Mutating a nanobody against a peptidase C39 domain-containing protein

The target is a peptidase C39 domain-containing protein from Candidatus Pacearchaeota, possibly a single domain of it: MMVQIPYYEQETNYTCGPACMRMVLGSLGIKKSEKQITKLIGTNKIRGTNHRDFLSVVEKYKLRYSVQREATIDELKYFYKNHYKIIVCYFHPTEKIGHYAVVRKLTPTKITLMDPVDGPNKTYSLSYFQKIWSSRKTYNKERSWLMAIRN

The starting nanobody, numbered sequentially along its chain: QVQLVESGGGLVQPGGSLRLSCAASGSTDDILNRGWYRQAPGKQRELVAHILILGRAKYADSVKGRFTISRDNAKNTVYLQMNSLKPEDTAVYYCNENWNFYDSDRGAGTGGDSSWGQGTQVTVSS

The predicted pose of the binder on its target:
């Protein structure tokens, strides 16, 4: 039976990473609080969640995963079509910071995010999302970051 | 279970070329990462190159421009074309397949269970 991804709003202004991981784990039948996940990841007020910090969770629960930088839209579509839960990092156009969200839906032209700030149905065109698919405004090697997860 | 067999190693002069092959047998469904690692005597195993599920390749800085990873899905085989070989490329080369993959600012690699071949020796000397 396919389990829907539960939506969780982030509980603090720096916990978008833990909130996203909480949504992913919930969809896999692993129920944890944001505080429990914050501790596992090591999220804090100063640095938030570093991309590599998610590894501690997926290793603890022995999940299958792919963490990619400079990923392509075709790779994103591949993981979506193959039923991976996907966390992306994008530059939030209103908050002006790197921000994590869970992919809810992909069509050929649109991405719908379960965003810990903007709600469970934040939608962008894929062409626009590709422009903001980065933790920063300018190019860096962490551009087009995703973490695809399944059990 | 996946069984990996490397071939193509050998002795070559500096500036020479070799092509390594890694044939896989058994179930390879959901394998996300196929790649080559190497280990020189007294050193830790290091990533050389990997090819992602849709064919995008990543390389260690020390081999960029000289080595090319590729695959033939029909033969279930991954290749490493090594050109402009240097003495520092001398190592045992291992192919690897894994369900898990990460690429980070501290390097790329694999976690959890993985499949490794027995290794093939590459020696670059005059």
């Amino acid at each position: 039976m396919m389990v829907q991804i539960p939506y969780y709003e982030q509980e603090t202004n720096y916990t978008c990473g833990p909130a996203c991981m909480r949504m992913v784990l919930g969809s896999l039948g692993i129920k944890k609080s944001e505080k429990q996940i914050t501790k596992l990841i090591g999220t804090n007020k100063i640095r938030g969640t570093n991309h590599r910090d998610f590894l501690s969770v997926v290793e603890k629960y022995k999940l299958r995963y792919s963490v990619q930088r400079e990923a392509t839209i075709d790779e994103l579509k591949y993981f979506y079509k193959n039923h991976y839960k996907i966390i992306v990092c994008y530059f939030h156009p209103t908050e002006k910071i790197g921000h994590y969200a869970v992919v809810r839906k992909l069509t050929p032209t649109k991405i719908t995010l379960m965003d810990p700030v903007d709600g469970p149905n934040k939608t962008y065109s894929l062409s626009y999302f590709q422009k903001i698919w980065s933790s920063r405004k300018t190019y860096n090697k962490e551009r087009s970051w995703l973490m695809a997860i399944r059990n | 279970q996946v069984q990996l067999v490397e071939s193509g190693g050998g002795l070559v002069q500096p500036g020479g070329s070799l092509r390594l092959s890694c044939a896989a047998s058994g179930s390879t469904d959901d394998i996300l990462n196929r790649g080559w690692y190497r280990q020189a005597p007294g050193k830790q195993r290091e990533l050389v190159a990997h090819i992602l599920i849709l064919g995008r390749a990543k390389y260690a800085d020390s081999v960029k421009g000289r080595f090319t990873i590729s695959r033939d899905n029909a033969k279930n085989t991954v290749y490493l074309q090594m050109n402009s070989l240097k003495p520092e490329d001398t190592a045992v080369y291992y192919c690897n397949e894994n369900w898990n993959f990460y690429d980070s600012d501290r390097g790329a690699g694999t976690g959890g269970d993985s499949s490794w071949g027995q290794g093939t020796q590459v020696t670059v000397s005059s």

All structures and binding changes described here are computed predictions, not experimental observations.

What happens when the binder takes Leu54→Lys + Arg56→Tyr + Gly112→Tyr? Predicted binding is far weaker, and the parent sequence stays. In CDR2, Leu54 lay against the target's helix at Asp74, Glu75 and Tyr78, while Arg56 formed a salt bridge with Glu75 and hydrogen bonds to Gln68 and the Glu70 backbone. Gly112, in CDR3, only grazed the target's Glu59. Tyrosine cannot replace arginine's charge, which may matter, but the variant has no reliable pose to show the cause.

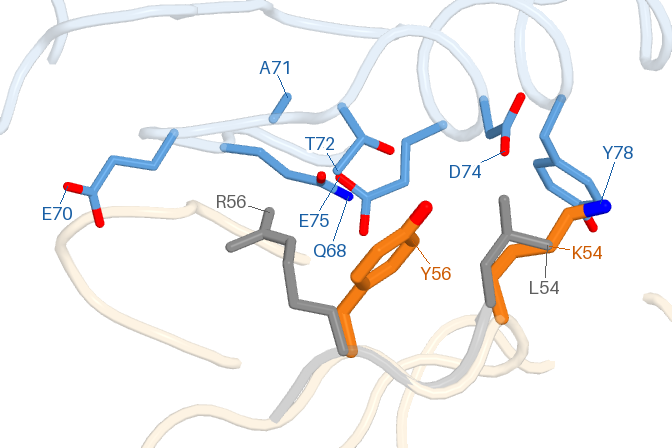
Arg56→Tyr and Leu54→Lys overlaid on the parent pose near the target's Gln68, Glu75 and Tyr78, with old side chains gray, new ones orange and target residues blue. Dashes in these pictures mark polar contacts in a single prediction; a bond that most other predictions lack is treated as absent in the text.

How does Leu54→Lys + Tyr102→Thr + Asp103→Tyr fare? It comes out far behind in the prediction, again with no dependable placement. In CDR3, Tyr102 covered the target's Leu55 and Val67, and Asp103 paired its backbone with Val67 and its charge with Arg69. The mutations remove a ring and an acid there, besides changing Leu54, so the blame cannot be apportioned.

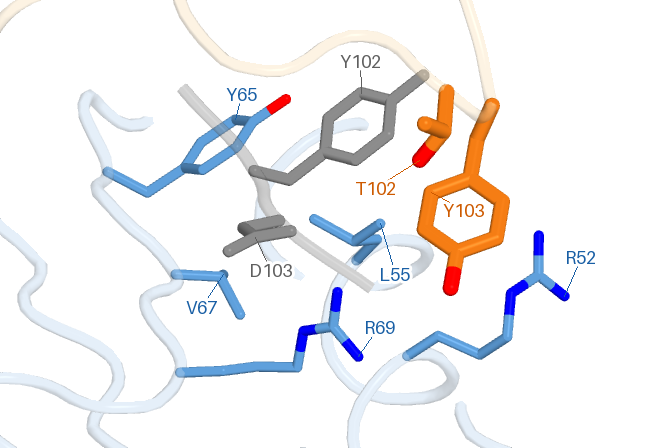
Asp103→Tyr and Tyr102→Thr overlaid on the parent pose, beside the target's Leu55, Val67 and Arg69.

What does Leu32→Pro do in CDR1? Predicted binding is about the same, and the mutation is not kept. Leucine rested on the target's Tyr84, whereas proline makes no lasting contact. That hydrophobic contact seems to contribute little in this parent sequence.

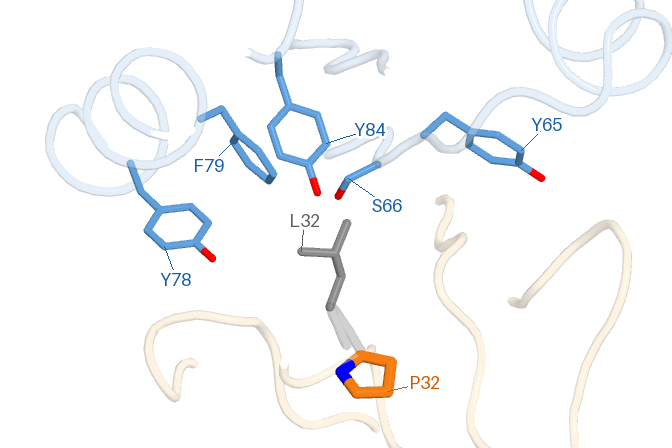
Leu32→Pro, with the target's Phe79 and Tyr84.

What about Asn100→Ser + Gly109→Tyr, both in CDR3? The predicted effect is strongly negative. Asn100 lay against the target's Tyr65 and hydrogen-bonded to its backbone, but here the binder shifts and Ser100 holds no steady contact. The binder's Arg56 also loses its bond to Gln68. In return, Tyr109 merely brushes the target's Glu142, where glycine made no contact.

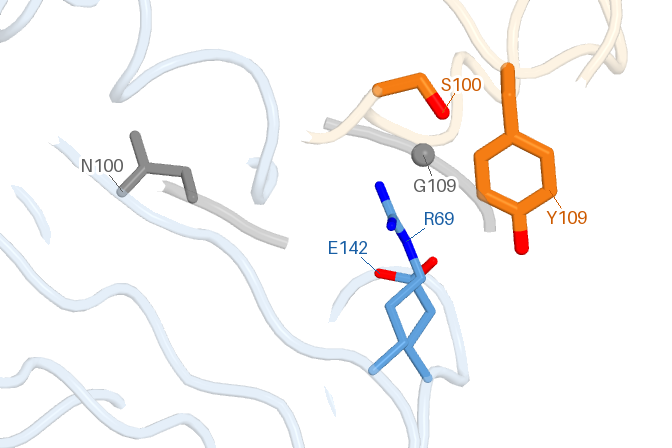
Asn100→Ser and Gly109→Tyr near the target's Arg69 and Glu142, with the old binder overlaid on the new pose.

Where does Arg56→Ser + Asn100→Thr + Gly111→Tyr land? It brings a large predicted loss and no trustworthy pose. Serine is too short and uncharged to reproduce Arg56's bridge to the target's Glu75. Threonine puts a branched side chain where Asn100 bonded to Tyr65, and tyrosine adds bulk where Gly111 skimmed Glu59 and Tyr65. Any of these could be responsible.

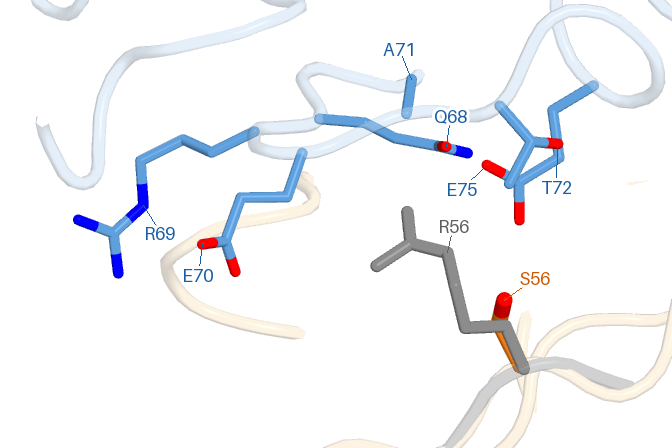
Arg56→Ser overlaid on the parent pose, with the target's Gln68, Glu70 and Glu75.

What follows from Leu52→Val + Asp105→Glu + Gly111→Pro? Predicted binding is weaker. In CDR2, Val52 grazes the target's Gln68 and Glu75 as leucine did, and in CDR3, Pro111 keeps only a faint touch on Tyr65. Asp105 sat near the like-charged Glu142 of the target. Glu105 instead lies against Arg69 and Glu142, bonds to Glu142 through its backbone and forms a salt bridge with Arg136. These added contacts do not explain the loss.

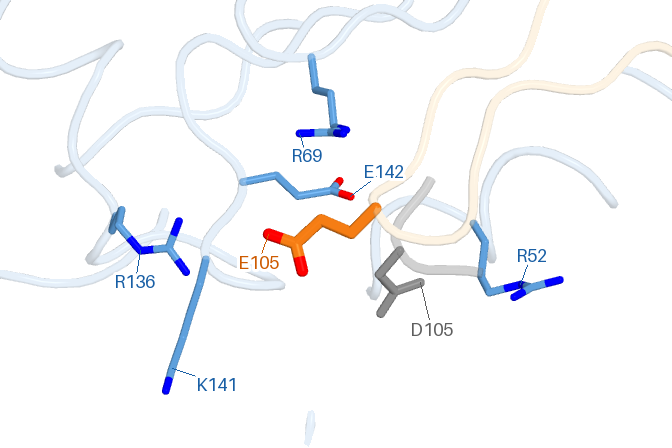
Asp105→Glu among the target's Arg69, Arg136 and Glu142.

How does CDR2 respond to Leu54→Glu + Lys58→Glu? The variant falls far behind in the prediction and finds no convincing pose. Lys58 had a salt bridge to the target's Glu70 and a hydrogen bond to the Arg69 backbone, while Leu54 sat by Asp74 and Glu75. Both new acids would face acidic target residues, so repulsion is plausible. With lysine at 54 also appearing only in heavy predicted losses, leucine's uncharged packing may be what suits that spot.

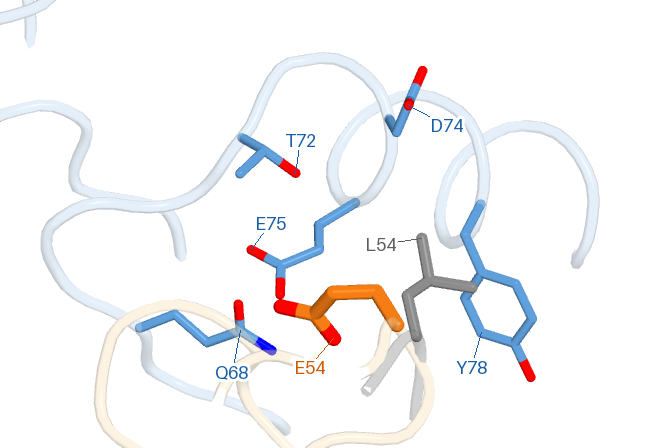
Leu54→Glu overlaid on the parent pose, facing the target's Asp74, Glu75 and Tyr78.

What is the effect of Ile53→Arg + Tyr102→Ile? It is negative in the prediction. Arg53, in CDR2, still leans on the target's Tyr78, but the binder's neighboring Leu54 loses its contact with that ring. Ile102 keeps the target's Leu55 and trades Val67 for Tyr65. Poorer packing at either site could account for the result.

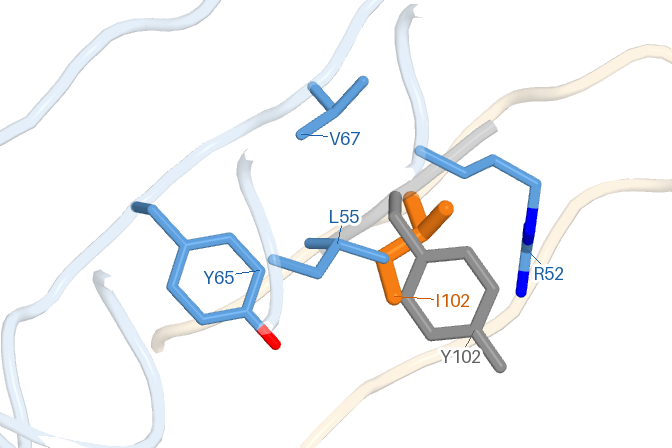
Tyr102→Ile, with the target's Leu55, Tyr65 and Val67.

What comes of Leu32→Phe + Leu52→Asn + Phe101→Leu? Predicted binding is much weaker. The binder moves, with Phe32 leaving the target's Tyr84 for Gln68, Glu75, Tyr78 and Phe79, and Asn52 hydrogen-bonding to Glu75. Phe101 had rested on Gln68 and paired its backbone with Tyr65 and Val67 of the target's strand, whereas Leu101 disengages. The binder's Asp103 loses its Val67 pairing too, and Arg56 lets go of Gln68 while meeting Thr72. The new contacts apparently cannot make up for the lost strand pairing.

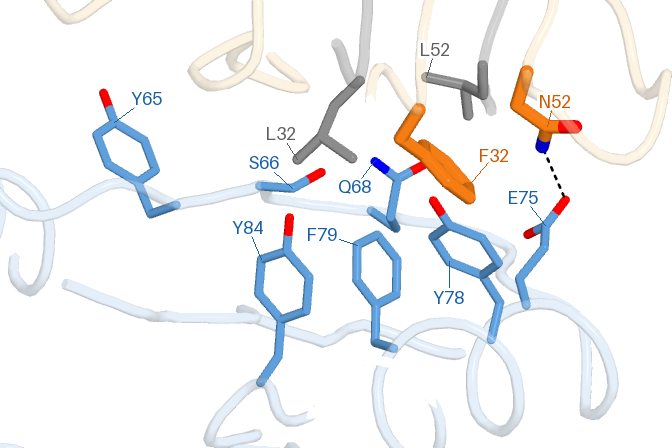
Leu32→Phe and Leu52→Asn, with the target's Gln68, Glu75, Tyr78 and Phe79.

How about Trp99→Tyr + Asp105→Glu in CDR3? The prediction is essentially unchanged, so the starting design remains the parent sequence. Tyrosine lies on the target's Arg64 as tryptophan did, suggesting that either ring can serve. Glu105 adds a hydrogen bond from its backbone to the target's Glu142 but still places a negative charge near that acid.

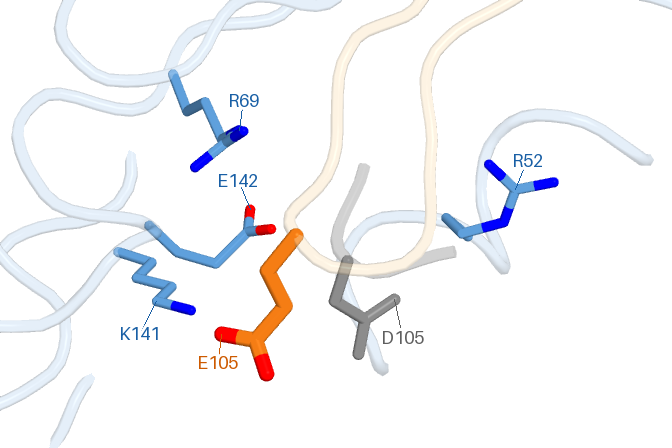
Asp105→Glu, with the target's Arg69, Lys141 and Glu142.

What does the binder do with Arg56→Lys + Asn100→Val + Asp103→Asn? It shows a large predicted loss, and its placement is uncertain. Lysine keeps the charge at 56 but offers fewer hydrogen-bonding options around the target's Gln68, Glu70 and Glu75. Valine has no polar side chain for the Tyr65 backbone, and asparagine cannot form Asp103's salt bridge with Arg69. This round cannot separate those effects.

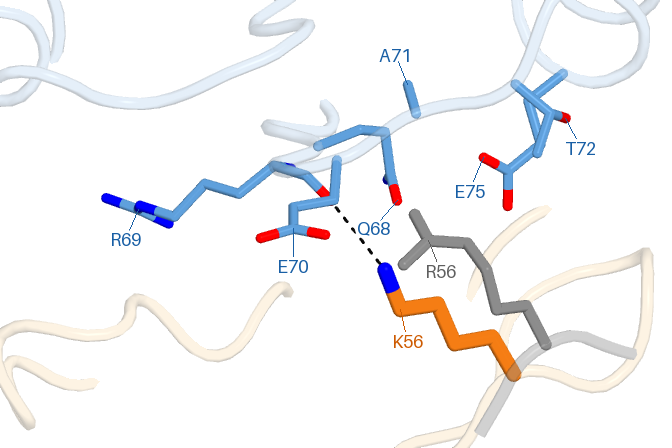
Arg56→Lys, with the target's Gln68, Glu70 and Glu75.

How does Asn100→Ser + Asp103→Glu + Ala108→Val turn out? It comes out ahead in the prediction and becomes the parent sequence. This time Ser100 keeps asparagine's packing and hydrogen bond at the target's Tyr65, so serine itself is compatible with that site. Glu103 retains the Val67 pairing and exchanges the Arg69 salt bridge for a hydrogen bond to that residue's backbone. Val108, like alanine, stays off the target.

The binder's Leu32 and Phe101 also settle against the target's Ser66, and Tyr102 bonds to the Arg52 backbone, although Arg56 loses Gln68. A closer fit along the strand may explain the predicted gain, but no single mutation can claim it.

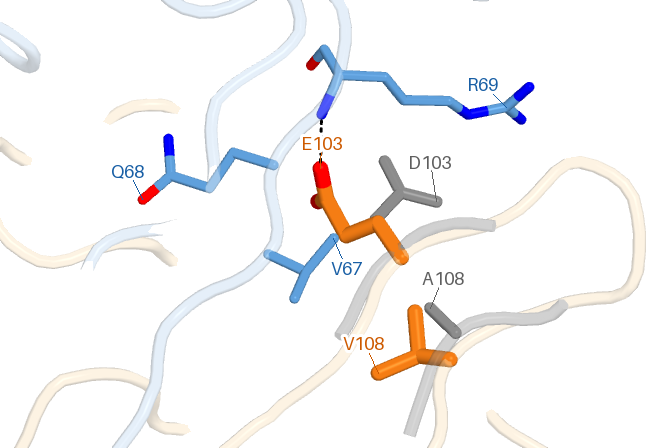
Asp103→Glu and Ala108→Val, with the target's Val67, Gln68 and Arg69.

On this parent sequence, what does Trp99→Phe + Gly109→Tyr do? Predicted binding drops sharply. Trp99 had lain on the target's Arg64, but Phe99 pairs with the Tyr65 and Val67 backbone and rests on Ser66 and Gln68. That was Phe101's place, so CDR3 appears to have slipped out of register. Tyr109 only grazes the target's Glu59. The binder's Asn33 and Ile53 find new contacts, but Ser100 and Lys58 lose their hydrogen bonds to the target's backbone, and Leu32 leaves Ser66.

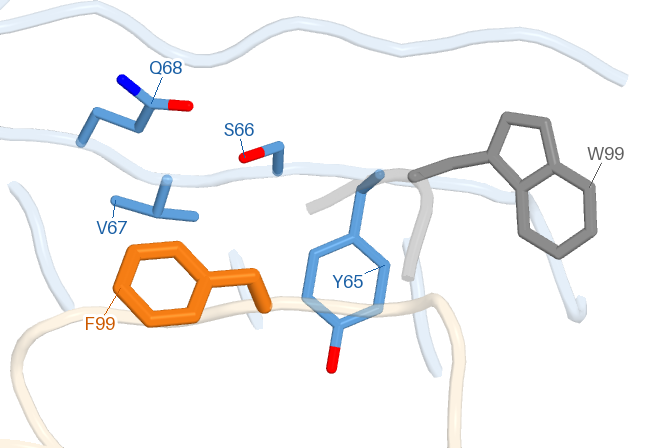
Trp99→Phe along the target's Tyr65 to Gln68, with the old binder overlaid on the new pose.

What happens with Asp105→Pro + Gly109→Tyr? The predicted effect is positive, and both mutations are carried forward. In the parent sequence, Asp105 bridged to the target's Arg52 but sat near the like-charged Glu142. Proline gives up the charge and nestles against Arg69, Lys141 and Glu142, perhaps stiffening the loop as well. Tyr109 lightly touches the target's Arg52, Leu55, Glu59 and Tyr65.

Elsewhere, the binder's Leu32 gains Phe79, Arg56 gains Thr72, and Arg106 moves away from the like-charged Arg52. Against that, Asp30 loses its bridge to the target's Arg64, and Lys58 nears the like-charged Arg69. Since Tyr109 also appeared in two large predicted losses, its value seems to depend on its companions.

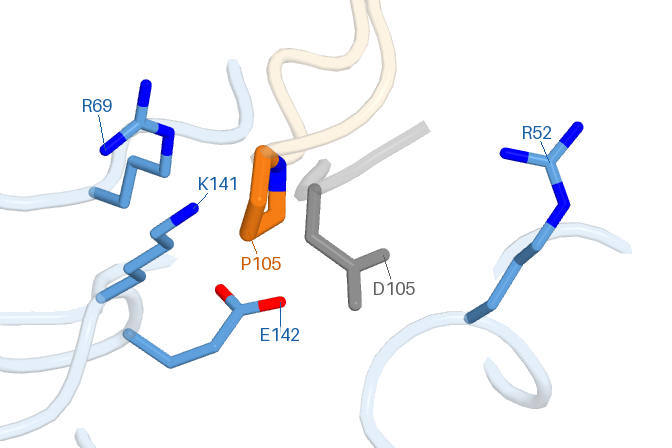
Asp105→Pro, with the target's Arg69, Lys141 and Glu142.

What does Ser100→Ala do by itself? It produces a large predicted loss and is dropped. Alanine still touches the target's Tyr65, but without a hydroxyl it loses the hydrogen bond to that backbone. In CDR2, Arg56 and Lys58 also lose their bonds to the Glu70 and Arg69 backbone, and Arg56 leaves Thr72. Renewed contacts from the binder's Asp30 to Arg64 and Leu32 to Tyr84 do not compensate. The hydroxyl probably helps seat the whole interface.

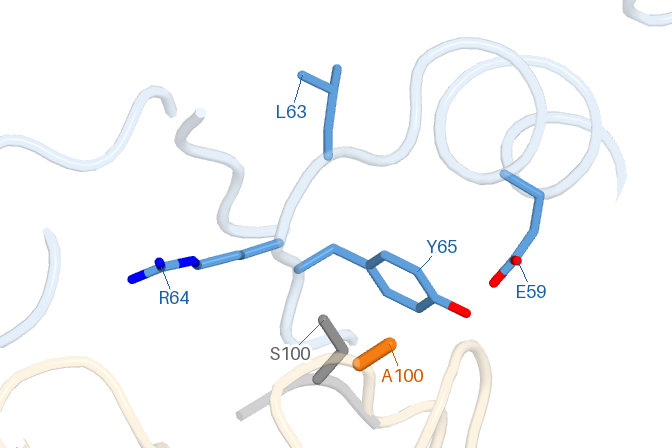
Ser100→Ala, with the target's Arg64 and Tyr65.

And what does Asn98→Ala do by itself? Predicted binding is stronger, making this the new parent sequence. Neither side chain at this CDR3 position steadily touches the target, and the one gain is the binder's Leu32 returning to the target's Tyr84. The contacts do little to explain the result, which may reflect an indirect effect on loop shape.

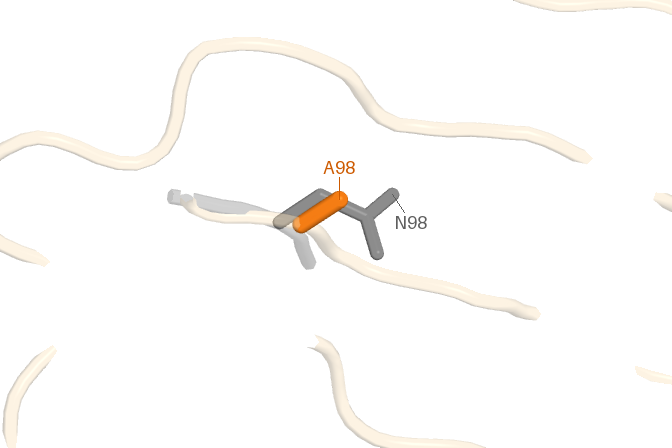
Asn98→Ala, with no target residue close enough to be drawn.

The best design overall comes out far ahead of the start in the prediction, with a confidently modelled interface. It carries Asn98→Ala + Asn100→Ser + Asp103→Glu + Asp105→Pro + Ala108→Val + Gly109→Tyr, all in CDR3.

Its sequence is: QVQLVESGGGLVQPGGSLRLSCAASGSTDDILNRGWYRQAPGKQRELVAHILILGRAKYADSVKGRFTISRDNAKNTVYLQMNSLKPEDTAVYYCNEAWSFYESPRGVYTGGDSSWGQGTQVTVSS

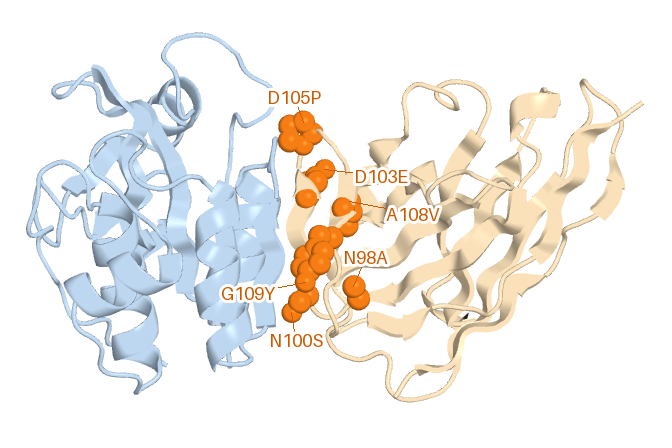
The final complex, with the target pale blue, the binder pale orange and the side chains that differ from the start as orange spheres.

For this target, the predictions favor a CDR3 that lies along the strand from Arg64 to Gln68, pairing backbones through binder positions 101 and 103. They favor a small hydrogen-bonding side chain at 100 for the target's Tyr65 backbone, the best-isolated requirement here. Around it, they favor aromatic rings: tryptophan or tyrosine at 99 on Arg64, Phe101 on Ser66 and Gln68, and Tyr102 on Leu55 and Val67. The best design also sets Glu103 against the target's Arg69 and uncharged Pro105 by Glu142. Its Tyr109 packs against Leu55 and hydrogen-bonds to Glu59, while Asp30 and Asp113 form salt bridges with Arg64.

In CDR2, the predictions favor hydrophobic Ile53 and Leu54 on the target's Tyr78 helix, Arg56 for Glu75 and Lys58 for the Arg69 backbone, though these were only changed alongside other mutations. They disfavor removing the hydrogen bond at 100, and they disfavor combinations that put a charge at 54, add acids to CDR2, replace Arg56, remove the rings at 101 or 102, or slide CDR3 along the target's strand.